Editing a minibinder against a DUF4168 domain-containing protein

The target is a DUF4168 domain-containing protein from Hymenobacteraceae.

Target sequence: MMNTLLKNLLICAGLLLTLAAQGQDLKNNPRLQERLLQVKLREIQKTLMLSDDKMKALTPIYKRYDNEITTIHKNRQVKGQGTNINNLTSEEADKLVVQQLDNAVKMSTVRKNYYSEFKTVLTPQQVMAMFRAEAQIRRRVMMEMRRRLENRTK

Starting minibinder: MSEEFLEKLEILTKEVVKESFKGSGKTEEQIERIQEIVGFLVMDFREDLVGLSDEEIKEYIKYLVYWLRGAKQDDPYDEGEDD

The predicted pose of the binder on its target:
């Protein structure tokens, strides 16, 4: 008699977990976004020489931080980027200056807001190194892709 | 993995990159270079794309393009040159 009630509760819990998992997958591509996040976290752990325990504590904080940084990057406008200053109209240059300053403020604000949470796991020196490593990961990937392109043309 | 799927990835990559840089002022040659760079990255992640719809694949490629664009001029920690 006692096992029958417990079995019914376990069945209901299993159904709820199944529905939650299905709902989480339908609207996004979380597998691919998670893959990029894992690349970033691996490079941070390697660069900062963090233990697995520290990485486990850092990961949820970094994931929320990375989502806010990504939102800023997605809203970035590239119109006129890389154009010679002499070829820009005053209106185009004004928009680029304002956008660049506004995004720099947003990036710094997010980093400042998360710094206190990062310090619960990392030293200030480690946080500084993490911000530099994060920026360098994108650059390292770009350099590798450029090398592949050069090898194809050579 | 089928040649049809790989060809679809190339087509979707070219489409997403072209749309992402529409109105950017980049030349066609610059966009083609970006398409090839993004294409290398998409091919590296191709197994994660298996079983996804075309729209889901496009969303992933949009995210990769966004990530590669970086905030170089906007980010004091991004000290390198960018294409």
């Amino acid at each position: 008699m006692m096992n029958t009630l417990l079995k019914n509760l376990l069945i209901c819990a299993g159904l709820l977990l199944t529905l939650a998992a299905q709902g989480q997958d339908l609207k996004n591509n979380p597998r691919l976004q998670e893959r990029l996040l894992q690349v970033k976290l691996r490079e941070i752990q390697k660069t900062l020489m963090l233990s697995d325990d520290k990485m486990k504590a850092l990961t949820p904080i970094y994931k929320r931080y990375d989502n806010e940084i990504t939102t800023i990057h997605k809203n970035r406008q590239v119109k006129g980027q890389g154009t010679n200053i002499n070829n820009l109209t005053s209106e185009e240059a004004d928009k680029l200056v304002v956008q660049q300053l506004d995004n720099a403020v947003k990036m710094s604000t997010v980093r400042k807001n998360y710094y206190s949470e990062f310090k619960t796991v990392l030293t200030p020196q480690q946080v500084m190194a993490m911000f530099r490593a994060e920026a360098q990961i994108r650059r390292r990937v770009m350099m590798e892709m450029r090398r592949r392109l050069e090898n194809r043309t050579k | 993995m089928s040649e049809e799927f790989l060809e679809k990835l190339e087509i979707l990559t070219k489409e997403v990159v072209k749309e992402s840089f529409k109105g950017s002022g980049k030349t066609e040659e610059q966009i083609e270079r970006i398409q090839e760079i993004v294409g290398f990255l998409v091919m590296d992640f191709r197994e994660d794309l298996v079983g996804l719809s075309d729209e889901e694949i496009k969303e992933y490629i949009k995210y990769l393009v966004y990530w590669l664009r970086g905030a170089k001029q906007d980010d004091p920690y991004d000290e390198g040159e960018d294409d």

Every structure and binding outcome here is computed, and nothing has been measured.

The first mutant, F45K, is predicted to destabilize the complex severely. Phe45, in the binder's second helix, rests against the target's Arg35, and with lysine there the model cannot place the binder reliably. The likely problem is that a broad, neutral ring gives way to a positive charge right beside a positive arginine. The starting design remains the running best.

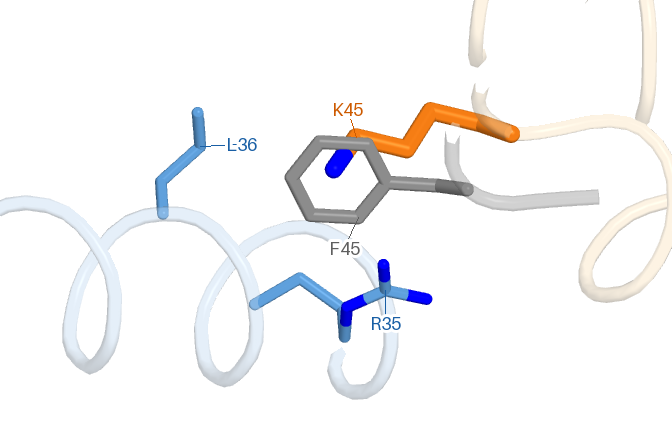
F45K near the target's Arg35 and Leu36, with the old side chain in gray, the new one in orange and target residues in blue. These views use one predicted model apiece and draw its polar contacts as dashes; some don't hold up in repeat predictions, and the text doesn't count them.

Y66D leaves predicted affinity about where it was. Tyr66, in the binder's third helix, lies against the target's His73 and Lys74 and hydrogen bonds to their backbone. The much shorter aspartate gives this up and only grazes the target's Val78, so the tyrosine's contacts seem to be dispensable. With nothing gained, the edit is left behind.

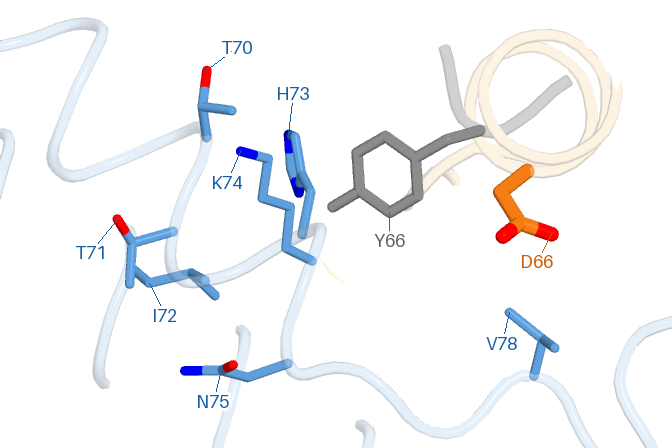
Y66D beside the target's Thr70 to Asn75 and Val78.

D48I is expected to hurt. Asp48, in the binder's second helix, forms a salt bridge with the target's Arg35. Isoleucine can neither pair with that charge nor hydrogen bond through its side chain, which may be why the docking becomes uncertain. The edit is dropped.

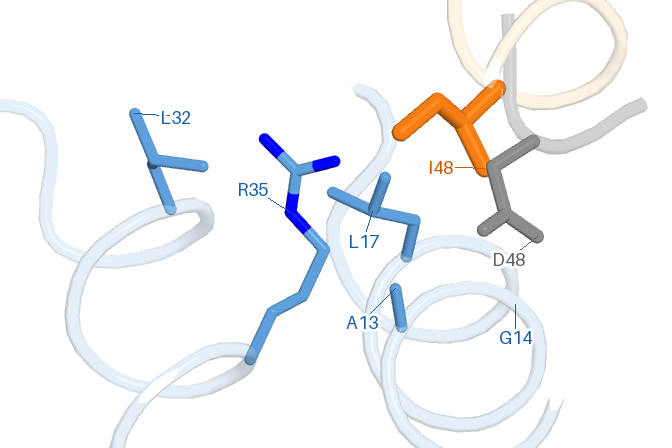
D48I with nearby target residues, including Leu17, Leu32 and Arg35.

With L68K, predicted affinity falls. Leu68, at the end of the binder's third helix, makes a hydrophobic contact with the target's Met142. No dependable arrangement emerges for the lysine mutant, but a positive charge is plausibly a poor match for a methionine with Arg138 close by on the same target helix. Leucine stays.

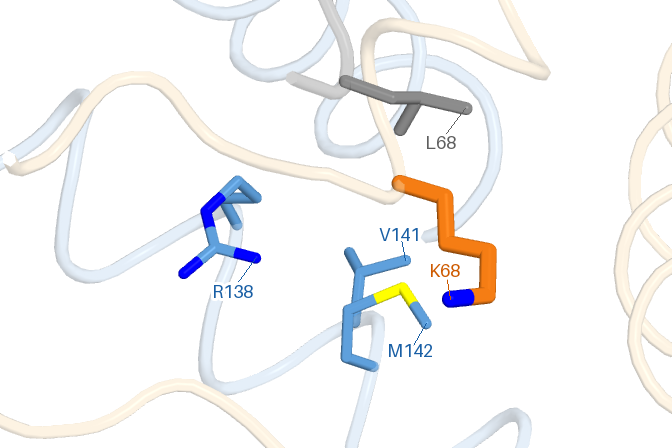
L68K facing the target's Arg138, Val141 and Met142.

The pair D48T and Y66Q is predicted to be harmless, though no improvement, and is not kept. The binder's Thr48 just brushes the target's Arg35 where aspartate made a salt bridge, and its Gln66 finds no lasting partner in place of the target's His73 and Lys74. So that salt bridge is not essential, at least in this combination. Perhaps the earlier trouble with isoleucine came from putting a wholly nonpolar group in a polar spot.

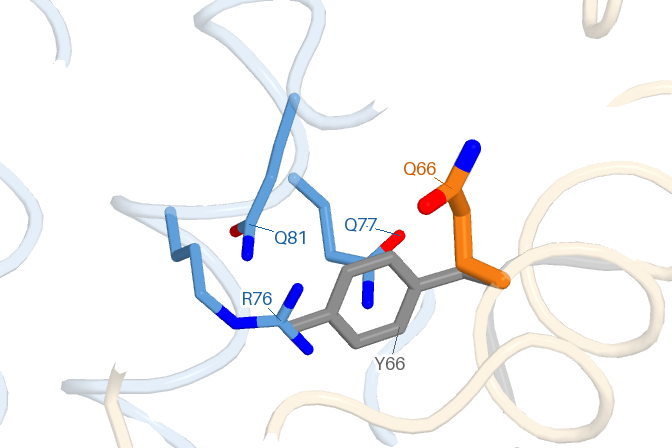
Y66Q near the target's Arg76, Gln77 and Gln81, with the old binder laid onto the new pose.

L52F together with L68Y is predicted to weaken binding. Leu52, in a binder loop, lightly touches the target's Asn29 and Arg31, while the binder's Leu68 meets the target's Met142. Both become larger aromatic residues, and the model loses confidence in how the proteins fit. Crowding is possible, but neither edit can be singled out, and both are discarded.

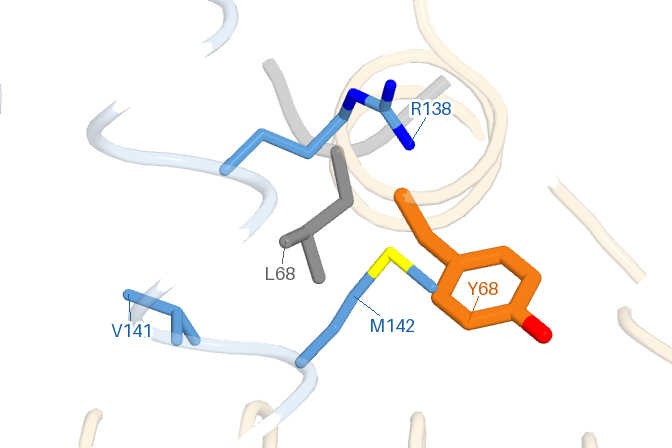
L68Y beside the target's Arg138, Val141 and Met142.

W67V is expected to hurt badly. Trp67, in the binder's third helix, spans the target's Leu36, Ile137, Arg138 and Val141, joining parts of the target that are far apart in sequence. Valine is hydrophobic too, but presumably far too small to cover that patch, and the mutant has no trustworthy docked structure. The starting design is still the running best.

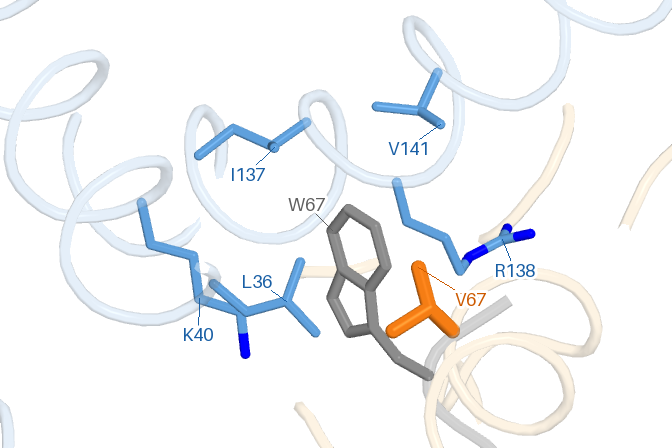
W67V among the target's Leu36, Lys40, Ile137, Arg138 and Val141, with the mutant laid onto the earlier design's pose.

The next mutant combines E36L and D83L, and predicted affinity rises sharply. In the binder's second helix, Leu36 keeps the glutamate's contact with the target's Leu149 but loses its salt bridge to Arg152. At the tip of the binder's tail, Leu83 trades a salt bridge with the target's Arg146 for contact with Met142. The binder also repositions, bringing its Phe45 against the target's Leu32 and its Asp74 against Gln100. Covering hydrophobic surface may be worth more here than exposed charge pairs, though the credit cannot be divided between the edits. Both are carried forward in the new running best.

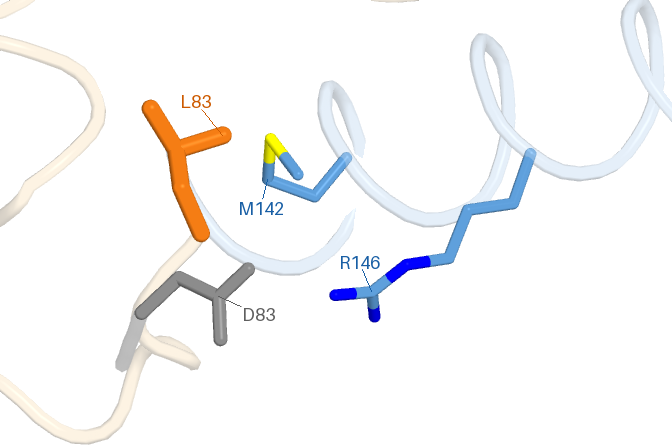
D83L with the target's Met142 and Arg146.

Y60N is predicted to strengthen binding greatly. Tyr60, in the binder's third helix, simply leans on the target's Leu32. Asparagine keeps that contact, adds the target's Pro30, and hydrogen bonds to the backbone of Arg31 and Leu32. Those residues begin a helix, where backbone groups lack their usual partners, so a short amide side chain is probably a good fit.

Farther away, the binder's Gly23 and Ser24 gain backbone hydrogen bonds with the target's Gly80, while the binder's Phe40 and Tyr63 shed some contacts. Asn60 joins the running best.

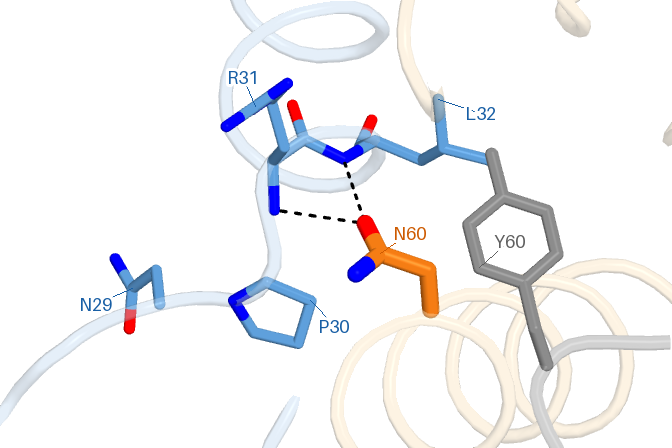
Y60N next to the target's Asn29, Pro30, Arg31 and Leu32.

S24A makes no real difference to predicted affinity. In this binder loop, serine and alanine both touch the target's Val78 and form backbone-to-backbone hydrogen bonds with Gly80, Gln81 and Gly82. Such bonds do not use the serine hydroxyl, which likely explains why it can go. The running best retains serine.

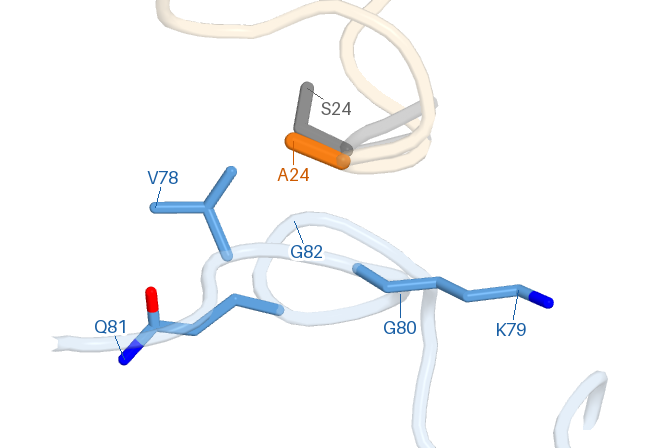
S24A along the target loop from Val78 to Gly82.

Q73M is predicted to be neutral. Gln73, in the binder's long tail, sits against the target's Gln100 and hydrogen bonds to it, whereas methionine only skims it. Elsewhere, the binder's Asp44 and Phe45 pick up contacts with the target's Met2 and Leu10. Either the hydrogen bond matters little or these changes offset its loss. The edit is not adopted.

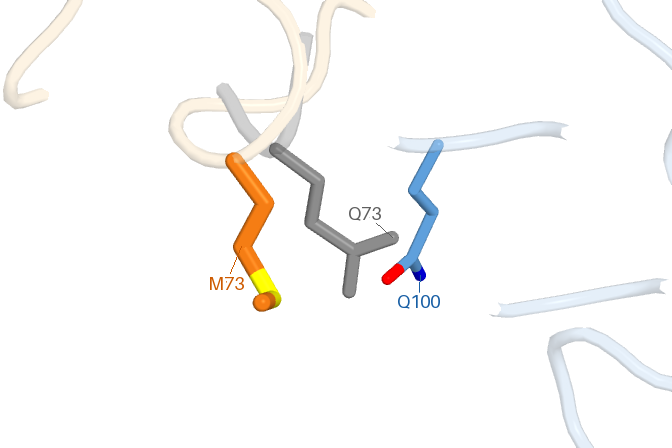
Q73M beside the target's Gln100.

The combination of L41F and L68A is predicted to be harmful. In the binder's second helix, Phe41 keeps leucine's contact with the target's Val141 and extends to Met145. The binder's Ala68 still touches the target's Met142 and keeps a backbone hydrogen bond to Arg138. The contacts alone do not explain the decline. Phenylalanine could be too bulky or alanine too small, and neither is carried forward.

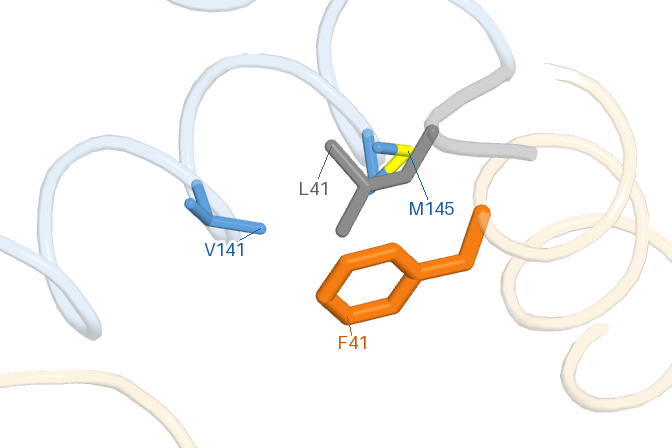
L41F against the target's Val141 and Met145.

Q73S with E81Q, both in the binder's tail, is predicted to destabilize the complex. Ser73 stays in touch with the target's Gln100 but loses the hydrogen bond. Glu81 has a salt bridge to the target's Arg146 and a backbone hydrogen bond to Arg138; glutamine has neither, and lies against Arg138, Arg139 and Met142 instead. The binder's Leu68 also loses its hydrogen bond to the target's Arg138. Since Q73M was tolerated, removing an acid from among arginines is the likelier cause, but it is not tested alone. The pair is rejected.

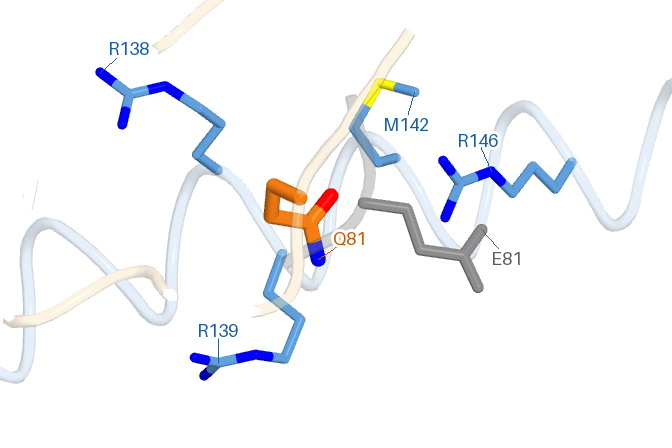
E81Q among the target's Arg138, Arg139, Met142 and Arg146.

L41I is expected neither to help nor to hurt. At this site in the binder's second helix, isoleucine keeps the contact with the target's Val141 and also reaches Met145, with a few small rearrangements elsewhere. The patch seems to accept either of these similarly sized hydrophobic side chains, and the running best keeps leucine.

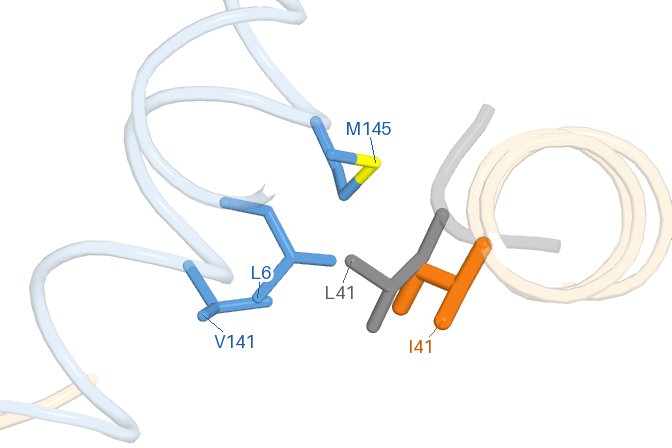
L41I near the target's Leu6, Val141 and Met145.

With N60I, predicted affinity falls steeply. Isoleucine cannot make the hydrogen bonds that the binder's Asn60 forms with the backbone of the target's Arg31 and Leu32, and it touches the target's Leu26 instead. The binder's Gly23 and Ser24 also lose their bonds to the target's Gly80, despite some new contacts nearby. Tyrosine and isoleucine both fare much worse than asparagine, which suggests that its fit to the target backbone is what counts. Asn60 stays.

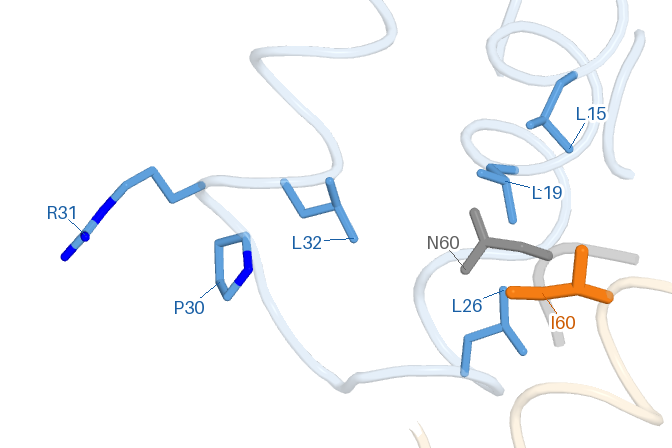
N60I with nearby target residues, including Leu26, Pro30, Arg31 and Leu32.

Together, D44M and F45V are predicted to weaken binding substantially. In the binder's second helix, Met44 exchanges a salt bridge with the target's Arg148 for contacts with Leu6, Leu10 and Met145. Val45 still meets the target's Leu32 and Arg35 but falls short of Leu36, which phenylalanine reaches. The binder's Leu41, Leu49 and Tyr66 lose contacts too. Losing the ring would fit the F45K result, although the broken salt bridge could matter as well. Neither edit is kept.

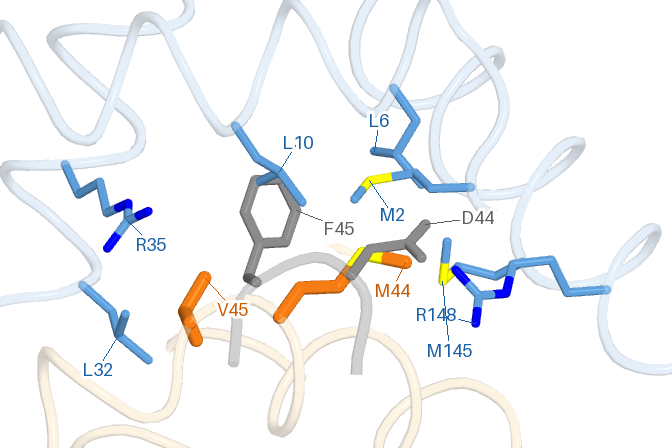
F45V and D44M with target residues including Leu6, Leu10, Leu32, Arg35, Met145 and Arg148.

D74S is predicted to be harmless, with no clear benefit. Asp74, in the binder's tail, makes a salt bridge with the target's Arg76 and a hydrogen bond with Asn103. Serine loses both, but stays against Asn103 and hydrogen bonds to the backbone of the target's Gln100. One polar interaction may stand in for another here. The running best is unchanged.

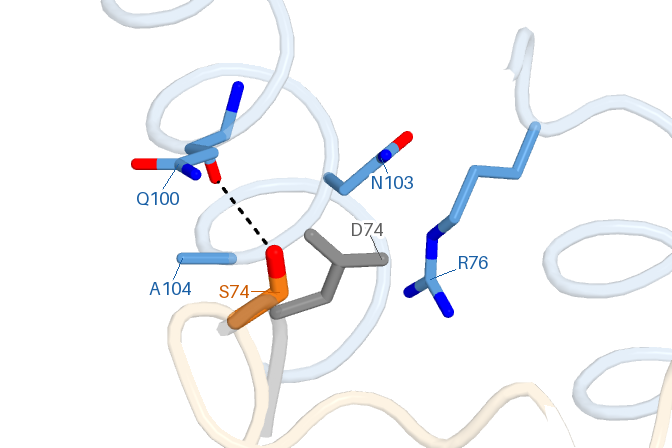
D74S near the target's Arg76, Gln100, Asn103 and Ala104.

E79D is predicted to stabilize the complex. In the running best, Glu79 in the binder's tail has no consistent partner, and the shorter aspartate makes only glancing contact with the target's Arg139. The binder's Asp74 gains a contact with the target's Ala104, while its Gly23 loses the bond to Gly80. These small shifts do not clearly account for the gain, though a shorter acid might help the tail settle. This mutant becomes the running best.

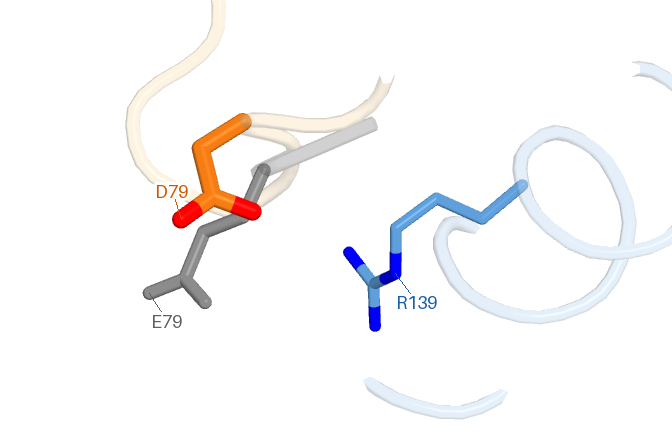
E79D near the target's Arg139.

F40Y leaves predicted binding essentially unchanged. Phe40, in the binder's second helix, lies across the target's Met145, Arg148, Leu149 and Arg152. Tyrosine retains Arg148 and Leu149, while the binder's Leu36 picks up the contact with Arg152. The added hydroxyl apparently brings no advantage, so phenylalanine stays.

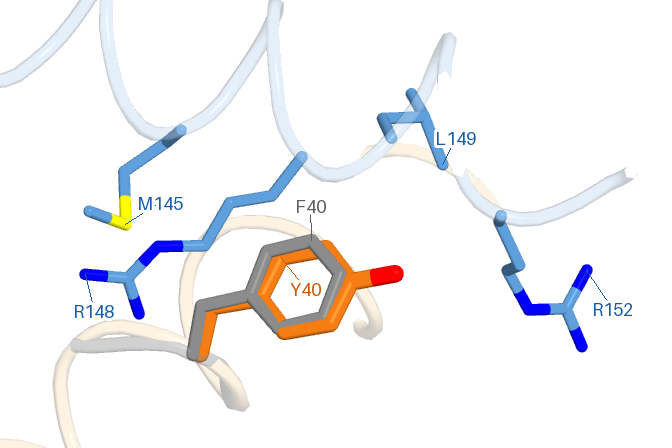
F40Y against the target's Met145, Arg148, Leu149 and Arg152.

The best design overall carries E36L, Y60N, E79D and D83L. It has a confidently modelled interface and is predicted to bind much more strongly than the starting design.

Final sequence: MSEEFLEKLEILTKEVVKESFKGSGKTEEQIERIQLIVGFLVMDFREDLVGLSDEEIKENIKYLVYWLRGAKQDDPYDDGEDL

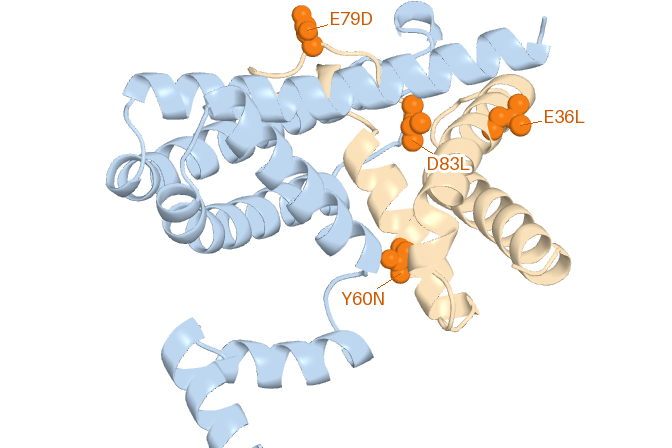
The whole final complex, with the target in pale blue, the binder in pale orange and the side chains that differ from the start as orange spheres.

Against this target, the predictions favor a hydrophobic center with a well-placed polar anchor. The binder's Trp67 covers the target's Leu36, Ile137, Arg138 and Val141, its Phe45 covers Leu32, Arg35 and Leu36, and both appear to need a large ring. The anchor is the binder's Asn60, hydrogen bonded to the backbone of the target's Arg31 and Leu32. Along the target's Val141 to Leu149, the predictions favor medium-sized hydrophobic side chains: leucine at binder position 68, leucine or isoleucine at 41, and leucines at 36 and 83, which were only tested together. Either phenylalanine or tyrosine serves at binder position 40.

Around that center, the modelled interface sets acids against the target's arginines. Aspartate is favored over glutamate at binder position 79, and Asp44 and Glu81 look worth keeping, though each was only changed alongside another edit. Binder positions 24, 66, 73 and 74 tolerate the single edits tried. The predictions argue against lysine at binder positions 45 and 68, a small side chain at 67, isoleucine at 48, and a hydrophobic or aromatic replacement for Asn60.